Our starting design was a nanobody directed at the acylphosphatase of Photorhabdus laumondii subsp. laumondii.

Target sequence: MIKYGVTIYVYGRVQGVGFRYQTFRWAKLNRLTGYVCNLHDGSVKIVAYGDSEQLNTLTHWLEQGGPPGARIDNFSSQSCAVEDIADFIVRH

Starting nanobody: QVQLVESGGGSVQAGGSLRLSCAASGSTSRLQTLAWFRQAPGKGREGVAVIASSPYYADAVKGRFTISQDNAKNTLYLQMNSLKPEDTAMYYCAATLILLPAGLVYVPGLYYYWGQGTQVTVSS

Backbone model:
């Protein structure tokens, strides 16, 4: 299986509302690797590695509103280099 | 949700021109990479032209095909000049939310949204 990487920046009411934990749970269920973290500007960064179907499913999930309890106003997605991370974690 | 609908296909003689259109509707503002792919009978889908950070063209169509989009990003075009019998294929509009680099723009699996296709037939 060929793996790809995506970096996603998510804007809105996305910090302090359980967004990172819900994303972590969703990513584990969908067998993605990578991490999610809060950024100082109030946005959330998601870095995910997986095959094309897994990454498309992730971006589609965010387009449909992502985690319950958050309000996504916008997000952008761009390809990034694959890193050898064995798990999906919340990074602080 | 994004829906893509192609139009403008048809039959032409070699040397002729066609202009393909792809009307996009729905939540189109987050689309980052837009492309035309084609598939000839018995072959896999191949990338033809892509708009990402810049336009990209397959070698077989450089100088003959031009990809463009209108300012509202709701319609993608493929101007096809100097058509050859080898250009005969079903042409597909495709899009993804992921901004793809040059090395990945021709990978069909990275495109989430696809149109139903429009047939182009070029006779000798």
């Amino acid at each position: 299986m060929i793996k790809y990487g995506v970096t996603i920046y998510v804007y809105g009411r996305v910090q302090g509302v359980g967004f990172r934990y819900q994303t972590f749970r969703w990513a584990k269920l969908n067998r993605l690797t990578g991490y999610v973290c809060n950024l100082h500007d109030g946005s959330v960064k998601i870095v995910a590695y997986g095959d094309s179907e897994q990454l498309n499913t992730l971006t589609h999930w965010l387009e449909q509103g992502g985690p319950p309890g958050a309000r996504i106003d916008n997000f952008s997605s761009q390809s990034c280099a694959v890193e050898d991370i064995a798990d999906f974690i919340v990074r602080h | 949700q994004v829906q893509l609908v192609e139009s403008g296909g048809g039959s032409v003689q070699a040397g002729g021109s066609l202009r393909l259109s792809c009307a996009a509707s729905g939540s189109t503002s987050r689309l980052q990479t837009l492309a035309w792919f084609r598939q000839a009978p018995g072959k896999g889908r191949e990338g033809v032209a892509v708009i990402a950070s810049s336009p990209y063209y397959a070698d077989a169509v450089k100088g003959r095909f031009t990809i463009s989009q209108d300012n509202a990003k709701n319609t993608l075009y493929l101007q096809m000049n100097s058509l050859k019998p080898e250009d005969t294929a079903m042409y597909y509009c495709a899009a993804t939310l992921i901004l793809l680099p040059a090395g990945l723009v021709y990978v069909p699996g990275l495109y989430y949204y696809w149109g139903q296709g429009t047939q182009v037939t070029v006779s000798s």

Every structure and change in binding here was predicted, and none was measured. Numbering runs sequentially along each chain, without an antibody scheme.

The nanobody lay across a helix and the neighboring strands, mostly through CDR3. Its L99 paired backbone to backbone with target S77 and S79, while L97, I98, L104 and L110 supplied nonpolar contacts. Binder G109 and Y112 met the helix, and R30 in CDR1 formed a salt bridge with target E63. Each variant was built on the best design so far, the template.

## Variant 1: G109S

With G109S, the predicted affinity rose. The CDR3 glycine had hydrogen-bonded through its backbone to target S52 and N56. Serine kept the backbone bond to N56 and engaged S52 with its side chain. A small hydroxyl seemed to suit this polar stretch of helix, and S109 joined the template.

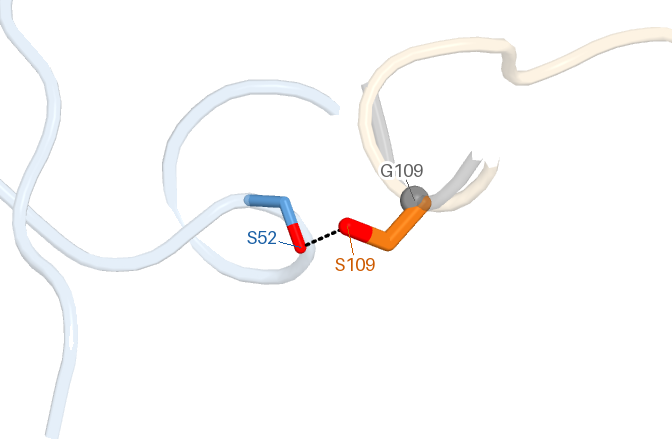
G109S beside target S52, with the old side chain gray, the new one orange and target residues blue. In every panel, a dashed line is a polar contact in that particular model; some don't hold up in repeat predictions, and the text doesn't count them.

## Variant 2: V107T/S109N/Y113T

Carrying V107T/S109N/Y113T, the binder was predicted to bind far worse than the template. In CDR3, N109 lost the bond to target S52, T113 gave up a faint contact with H60, and position 107 still only grazed Y4. Binder I98 and Y112 also lost touch with target T59 and H60, respectively. No single substitution could be blamed.

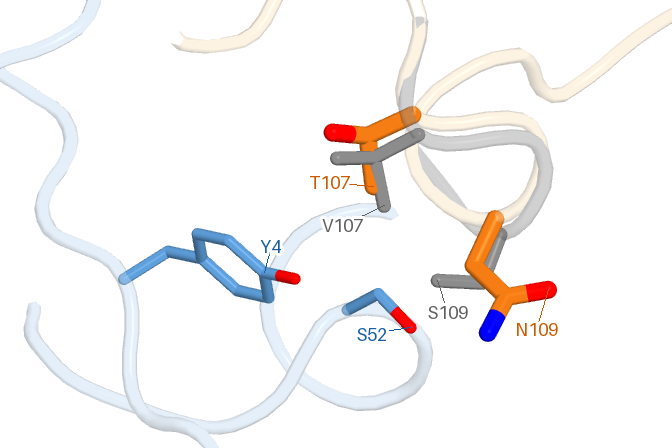
S109N and V107T with target Y4 and S52.

## Variant 3: S27D/L97F/Y112H

In the modelled complex, S27D/L97F/Y112H bound far less favorably. Binder L97 had rested against target T59 and F75, and Y112 against N56 and H60, but the variant could not be placed reliably. D27 may have brought a negative charge too near target E63, though the three effects were inseparable.

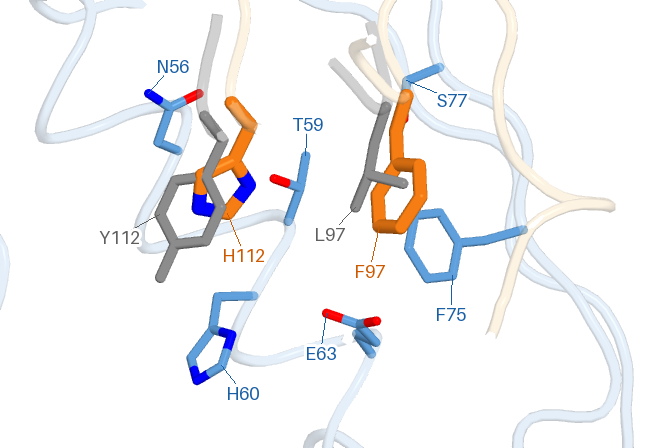
L97F and Y112H among target N56, T59, H60, E63 and F75.

## Variant 4: L99V

The computed outcome for L99V was strongly negative. Valine retained the backbone pairing with target S77 and S79 and the contact with Q78, while neighboring binder I98 lost target T59. Branching closer to the backbone may have shifted the loop, but the contacts hardly explained so large a drop.

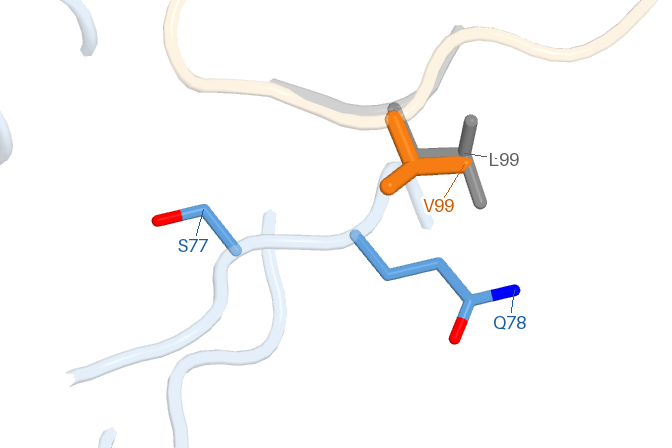
L99V beside target S77 and Q78.

## Variant 5: I98D

According to the model, I98D likely diminished binding severely. Isoleucine had sat between helix and strands, against target V6, T59, Q78 and S79. With aspartate, no dependable binding geometry emerged. Burying a carboxylate there would probably cost its surrounding water with little in return.

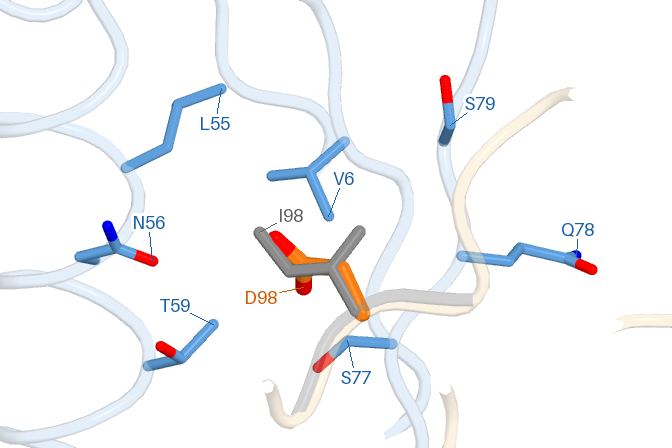
I98D, laid onto the earlier design's pose, among target V6, T59, Q78 and S79.

## Variant 6: Y112H

Against the template, Y112H ranked far lower for predicted binding. Tyrosine had spanned target N56 and H60, whereas histidine reached only N56, and binder I98 lost target T59. The smaller ring apparently covered too little of the helix. This substitution alone could have accounted for much of the drop in variant 3.

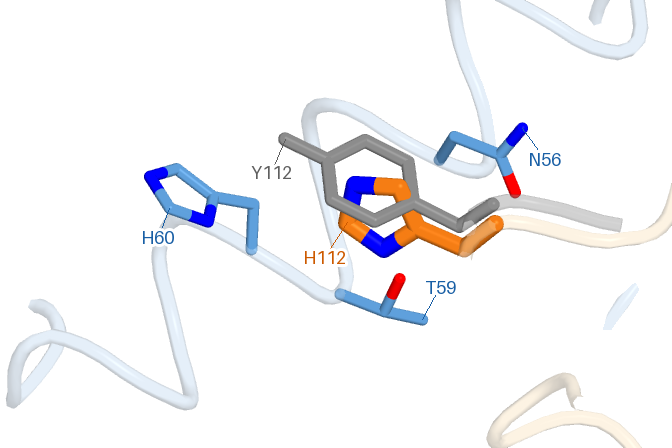
Y112H beside target N56, T59 and H60.

## Variant 7: L97S

With L97S, the predicted affinity fell sharply. Serine merely brushed target T59 and F75, where leucine had fitted closely. Binder Y113 gained a hydrogen bond to target E63, but the R30 salt bridge and the contact of I98 with target T59 disappeared. Leucine's nonpolar bulk seemed to support its neighbors too.

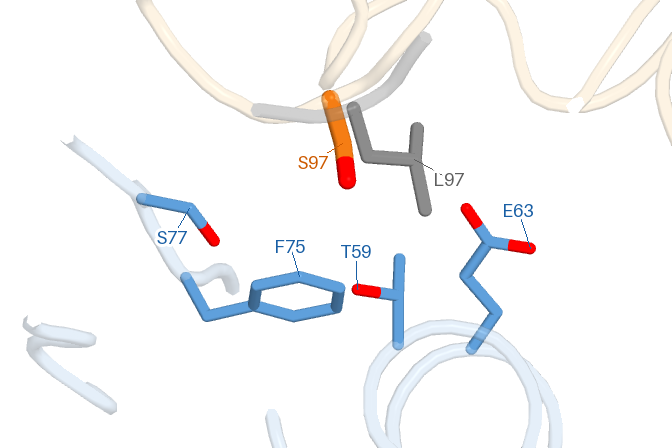
L97S among target T59, E63, F75 and S77.

## Variant 8: L104Y

Carrying L104Y, the binder was expected to bind much worse. Both side chains lay against target Y4, so the contacts left the result unexplained. Offering an aromatic partner to a tyrosine was evidently no guarantee of a better fit.

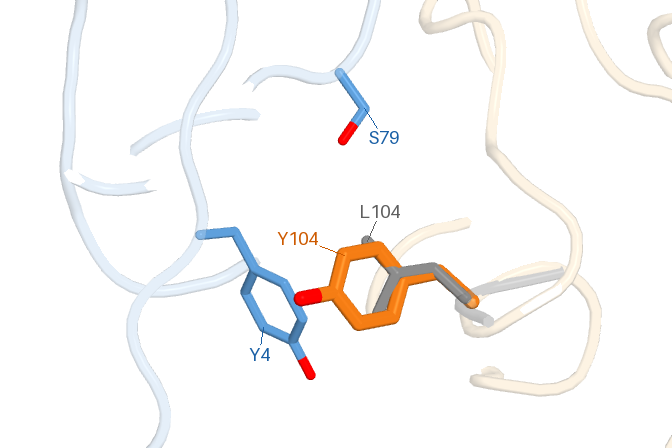
L104Y with target Y4 and S79.

## Variant 9: P101D

In the modelled complex, P101D bound more favorably. Proline had leaned against target S79, and aspartate hydrogen-bonded to it through the backbone. Binder L99 added a backbone bond to S79, and I98 gained contact with target S77. Since proline lacks a backbone NH, the benefit plausibly came from freeing the backbone more than from adding charge. D101 was carried forward.

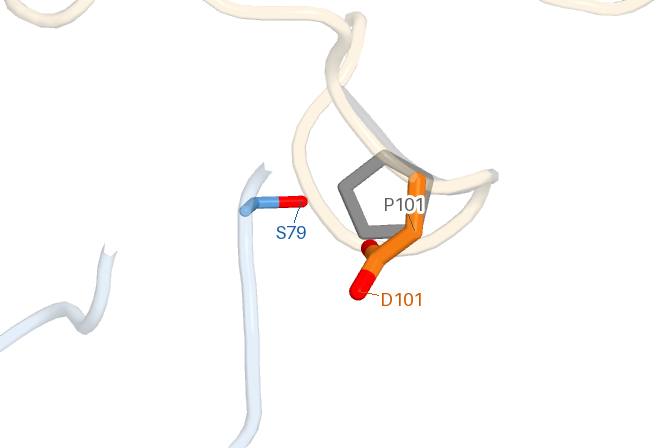
P101D beside target S79.

## Variant 10: L100S

For L100S, the computed effect on binding was large and negative. Either residue only skimmed target S79. Binder S109 gained a backbone bond to target S52, while I98 lost target S77. Direct contacts explained little, so leucine perhaps helped hold CDR3 in shape.

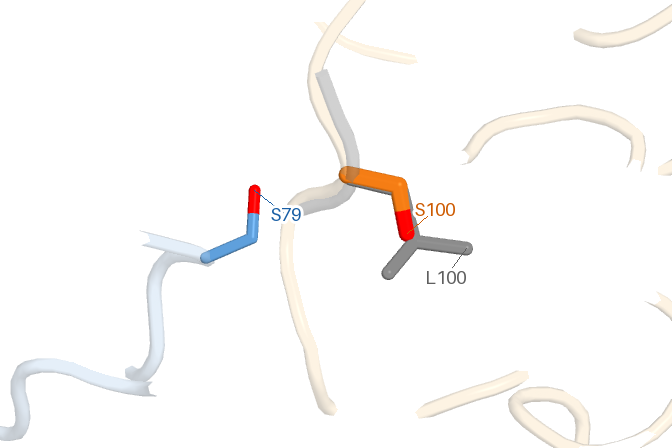
L100S beside target S79.

## Variant 11: R30K/T96Y/L99Q

The model suggested that R30K/T96Y/L99Q greatly weakened binding. In the template, R30 had engaged target E63, N74 and F75, T96 had grazed N56, and L99 had paired with the strand. The variant had no trustworthy pose, leaving the cause unresolved.

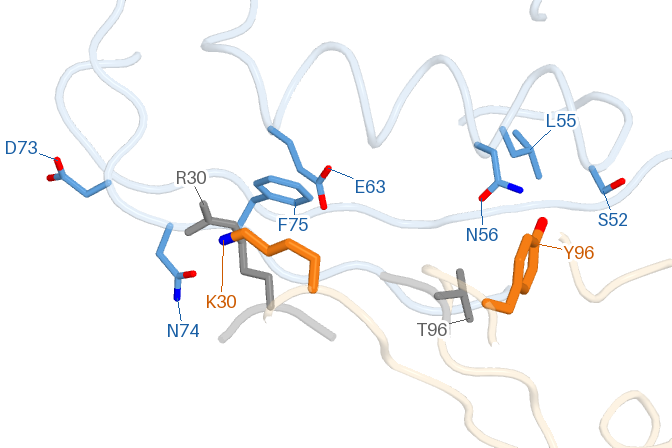
R30K and T96Y near target N56, E63, N74 and F75.

## Variant 12: R30F

R30F ranked about level with the template for predicted binding. Phenylalanine gave up the salt bridge to target E63 and the hydrogen bond to N74, lying against both residues and F75 instead. Binder S27 and Y113 now hydrogen-bonded to E63, which may have compensated. The template kept R30.

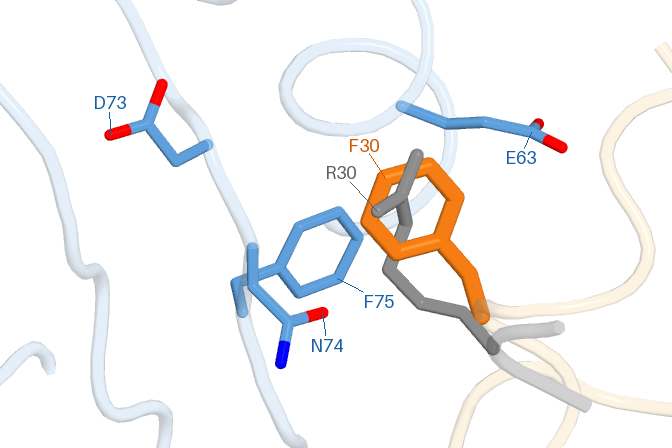
R30F among target E63, D73, N74 and F75.

## Variant 13: L97H

With L97H, the predicted affinity fell. Histidine still met target T59 and F75 and added E63, and new hydrogen bonds formed elsewhere to target S52 and N56. However, binder I98 lost target T59 and S77. The flat, polar ring apparently supported its neighbor less well than leucine had.

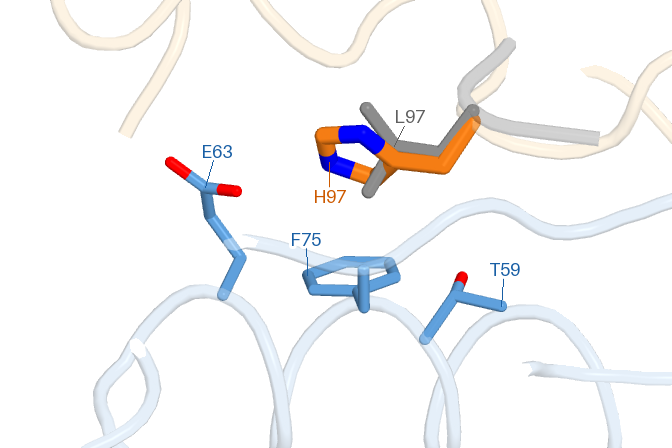
L97H among target T59, E63 and F75.

## Variant 14: S29Q/R30F/T96S

Carrying S29Q/R30F/T96S, the binder was predicted to bind better. F30 again lay against target E63, N74 and F75, and binder S27 and Y113 again hydrogen-bonded to E63, with Y113 now also resting against it. Neither Q29 nor S96 held a lasting target contact. Because R30F alone had been neutral, the gain presumably needed one or both of them, acting indirectly. All three entered the template.

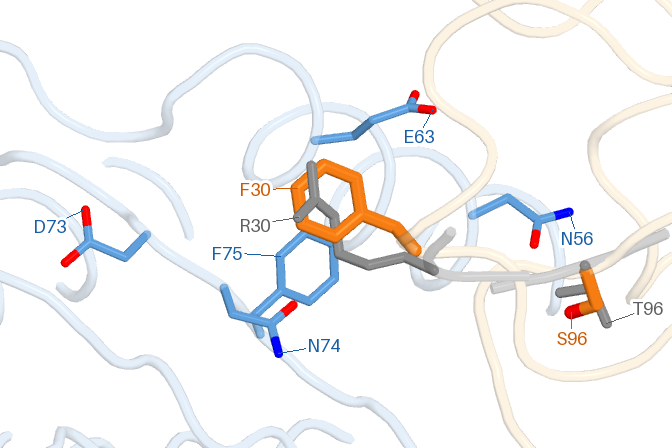
R30F and T96S near target N56, E63, N74 and F75.

## Variant 15: L110A

In the modelled complex, L110A bound far less favorably. Leucine had covered target Y4 and S52, whereas alanine offered just a backbone bond to N56. Binder I98 traded target S79 for L55, and D101 gained contact with S79. These adjustments apparently could not replace the lost nonpolar surface.

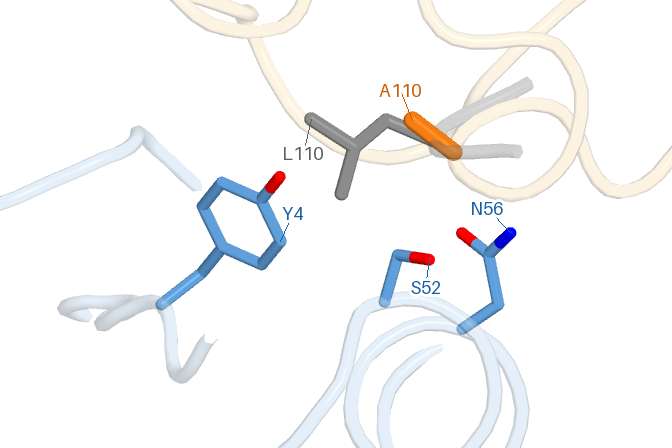
L110A with target Y4, S52 and N56.

## Variant 16: S27H/I98H/D101Q

The computed outcome for S27H/I98H/D101Q was strongly negative. H27 lost the hydrogen bond to target E63, and binder L97 also lost contact with it. Q101 kept the backbone bond to target S79. H98 hydrogen-bonded to target N56 and S77 but left Q78 and S79. A polar ring beside target V6 may have been costly, though its effect was not isolated.

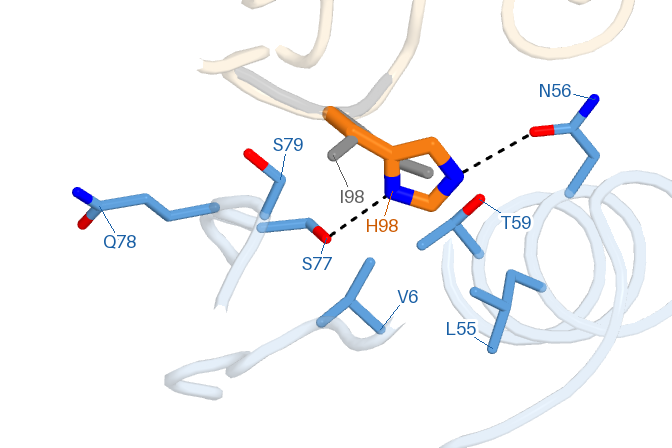
I98H among target V6, L55, N56, T59, S77, Q78 and S79.

## Variant 17: L97P

According to the model, L97P likely diminished binding. Leucine in this template touched target T59, H60 and E63, while proline reached only T59. Binder S27 lost its bond to target E63, and I98 lost target S77. Proline's short reach and constrained backbone probably both contributed.

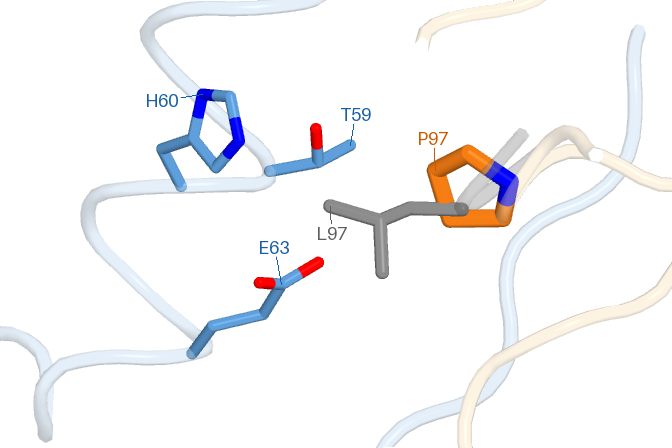
L97P beside target T59, H60 and E63.

## The resulting design

The best design was variant 14, carrying S29Q/R30F/T96S/P101D/G109S. Its predicted binding was far better than that of the start, and its interface was modelled with confidence.

Final nanobody: QVQLVESGGGSVQAGGSLRLSCAASGSTQFLQTLAWFRQAPGKGREGVAVIASSPYYADAVKGRFTISQDNAKNTLYLQMNSLKPEDTAMYYCAASLILLDAGLVYVPSLYYYWGQGTQVTVSS

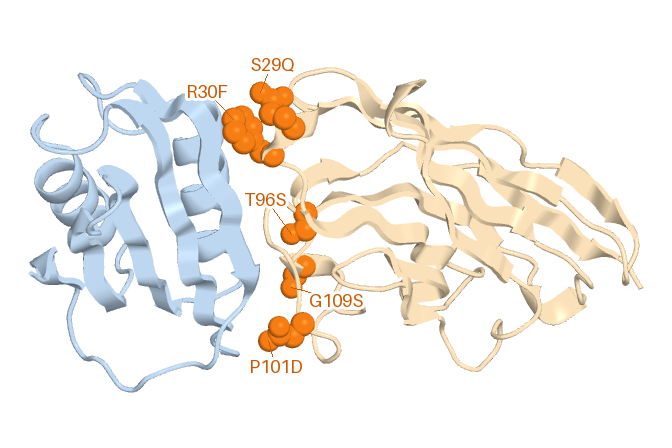
The whole final complex, with the target pale blue, the binder pale orange and side chains that differ from the start as orange spheres.

The predictions favored an aliphatic core in CDR3: L97 against the target helix, I98 between target V6, T59 and the strand, L99 along that strand, and L104 and L110 against target Y4. Binder L100 also mattered despite scant contact.

Around that core, they favored a small hydroxyl at binder 109 for target S52, a backbone at 101 able to bond with target S79, and tyrosine at 112 across target N56 and H60. Binder 30 accepted arginine or phenylalanine, with S27 and Y113 bonding to target E63 when the arginine was replaced.

They disfavored charge at 98, polar residues or proline at 97, smaller side chains at 99, 100, 110 or 112, and tyrosine at 104. In these models, new hydrogen bonds did not make up for disturbing the nonpolar core.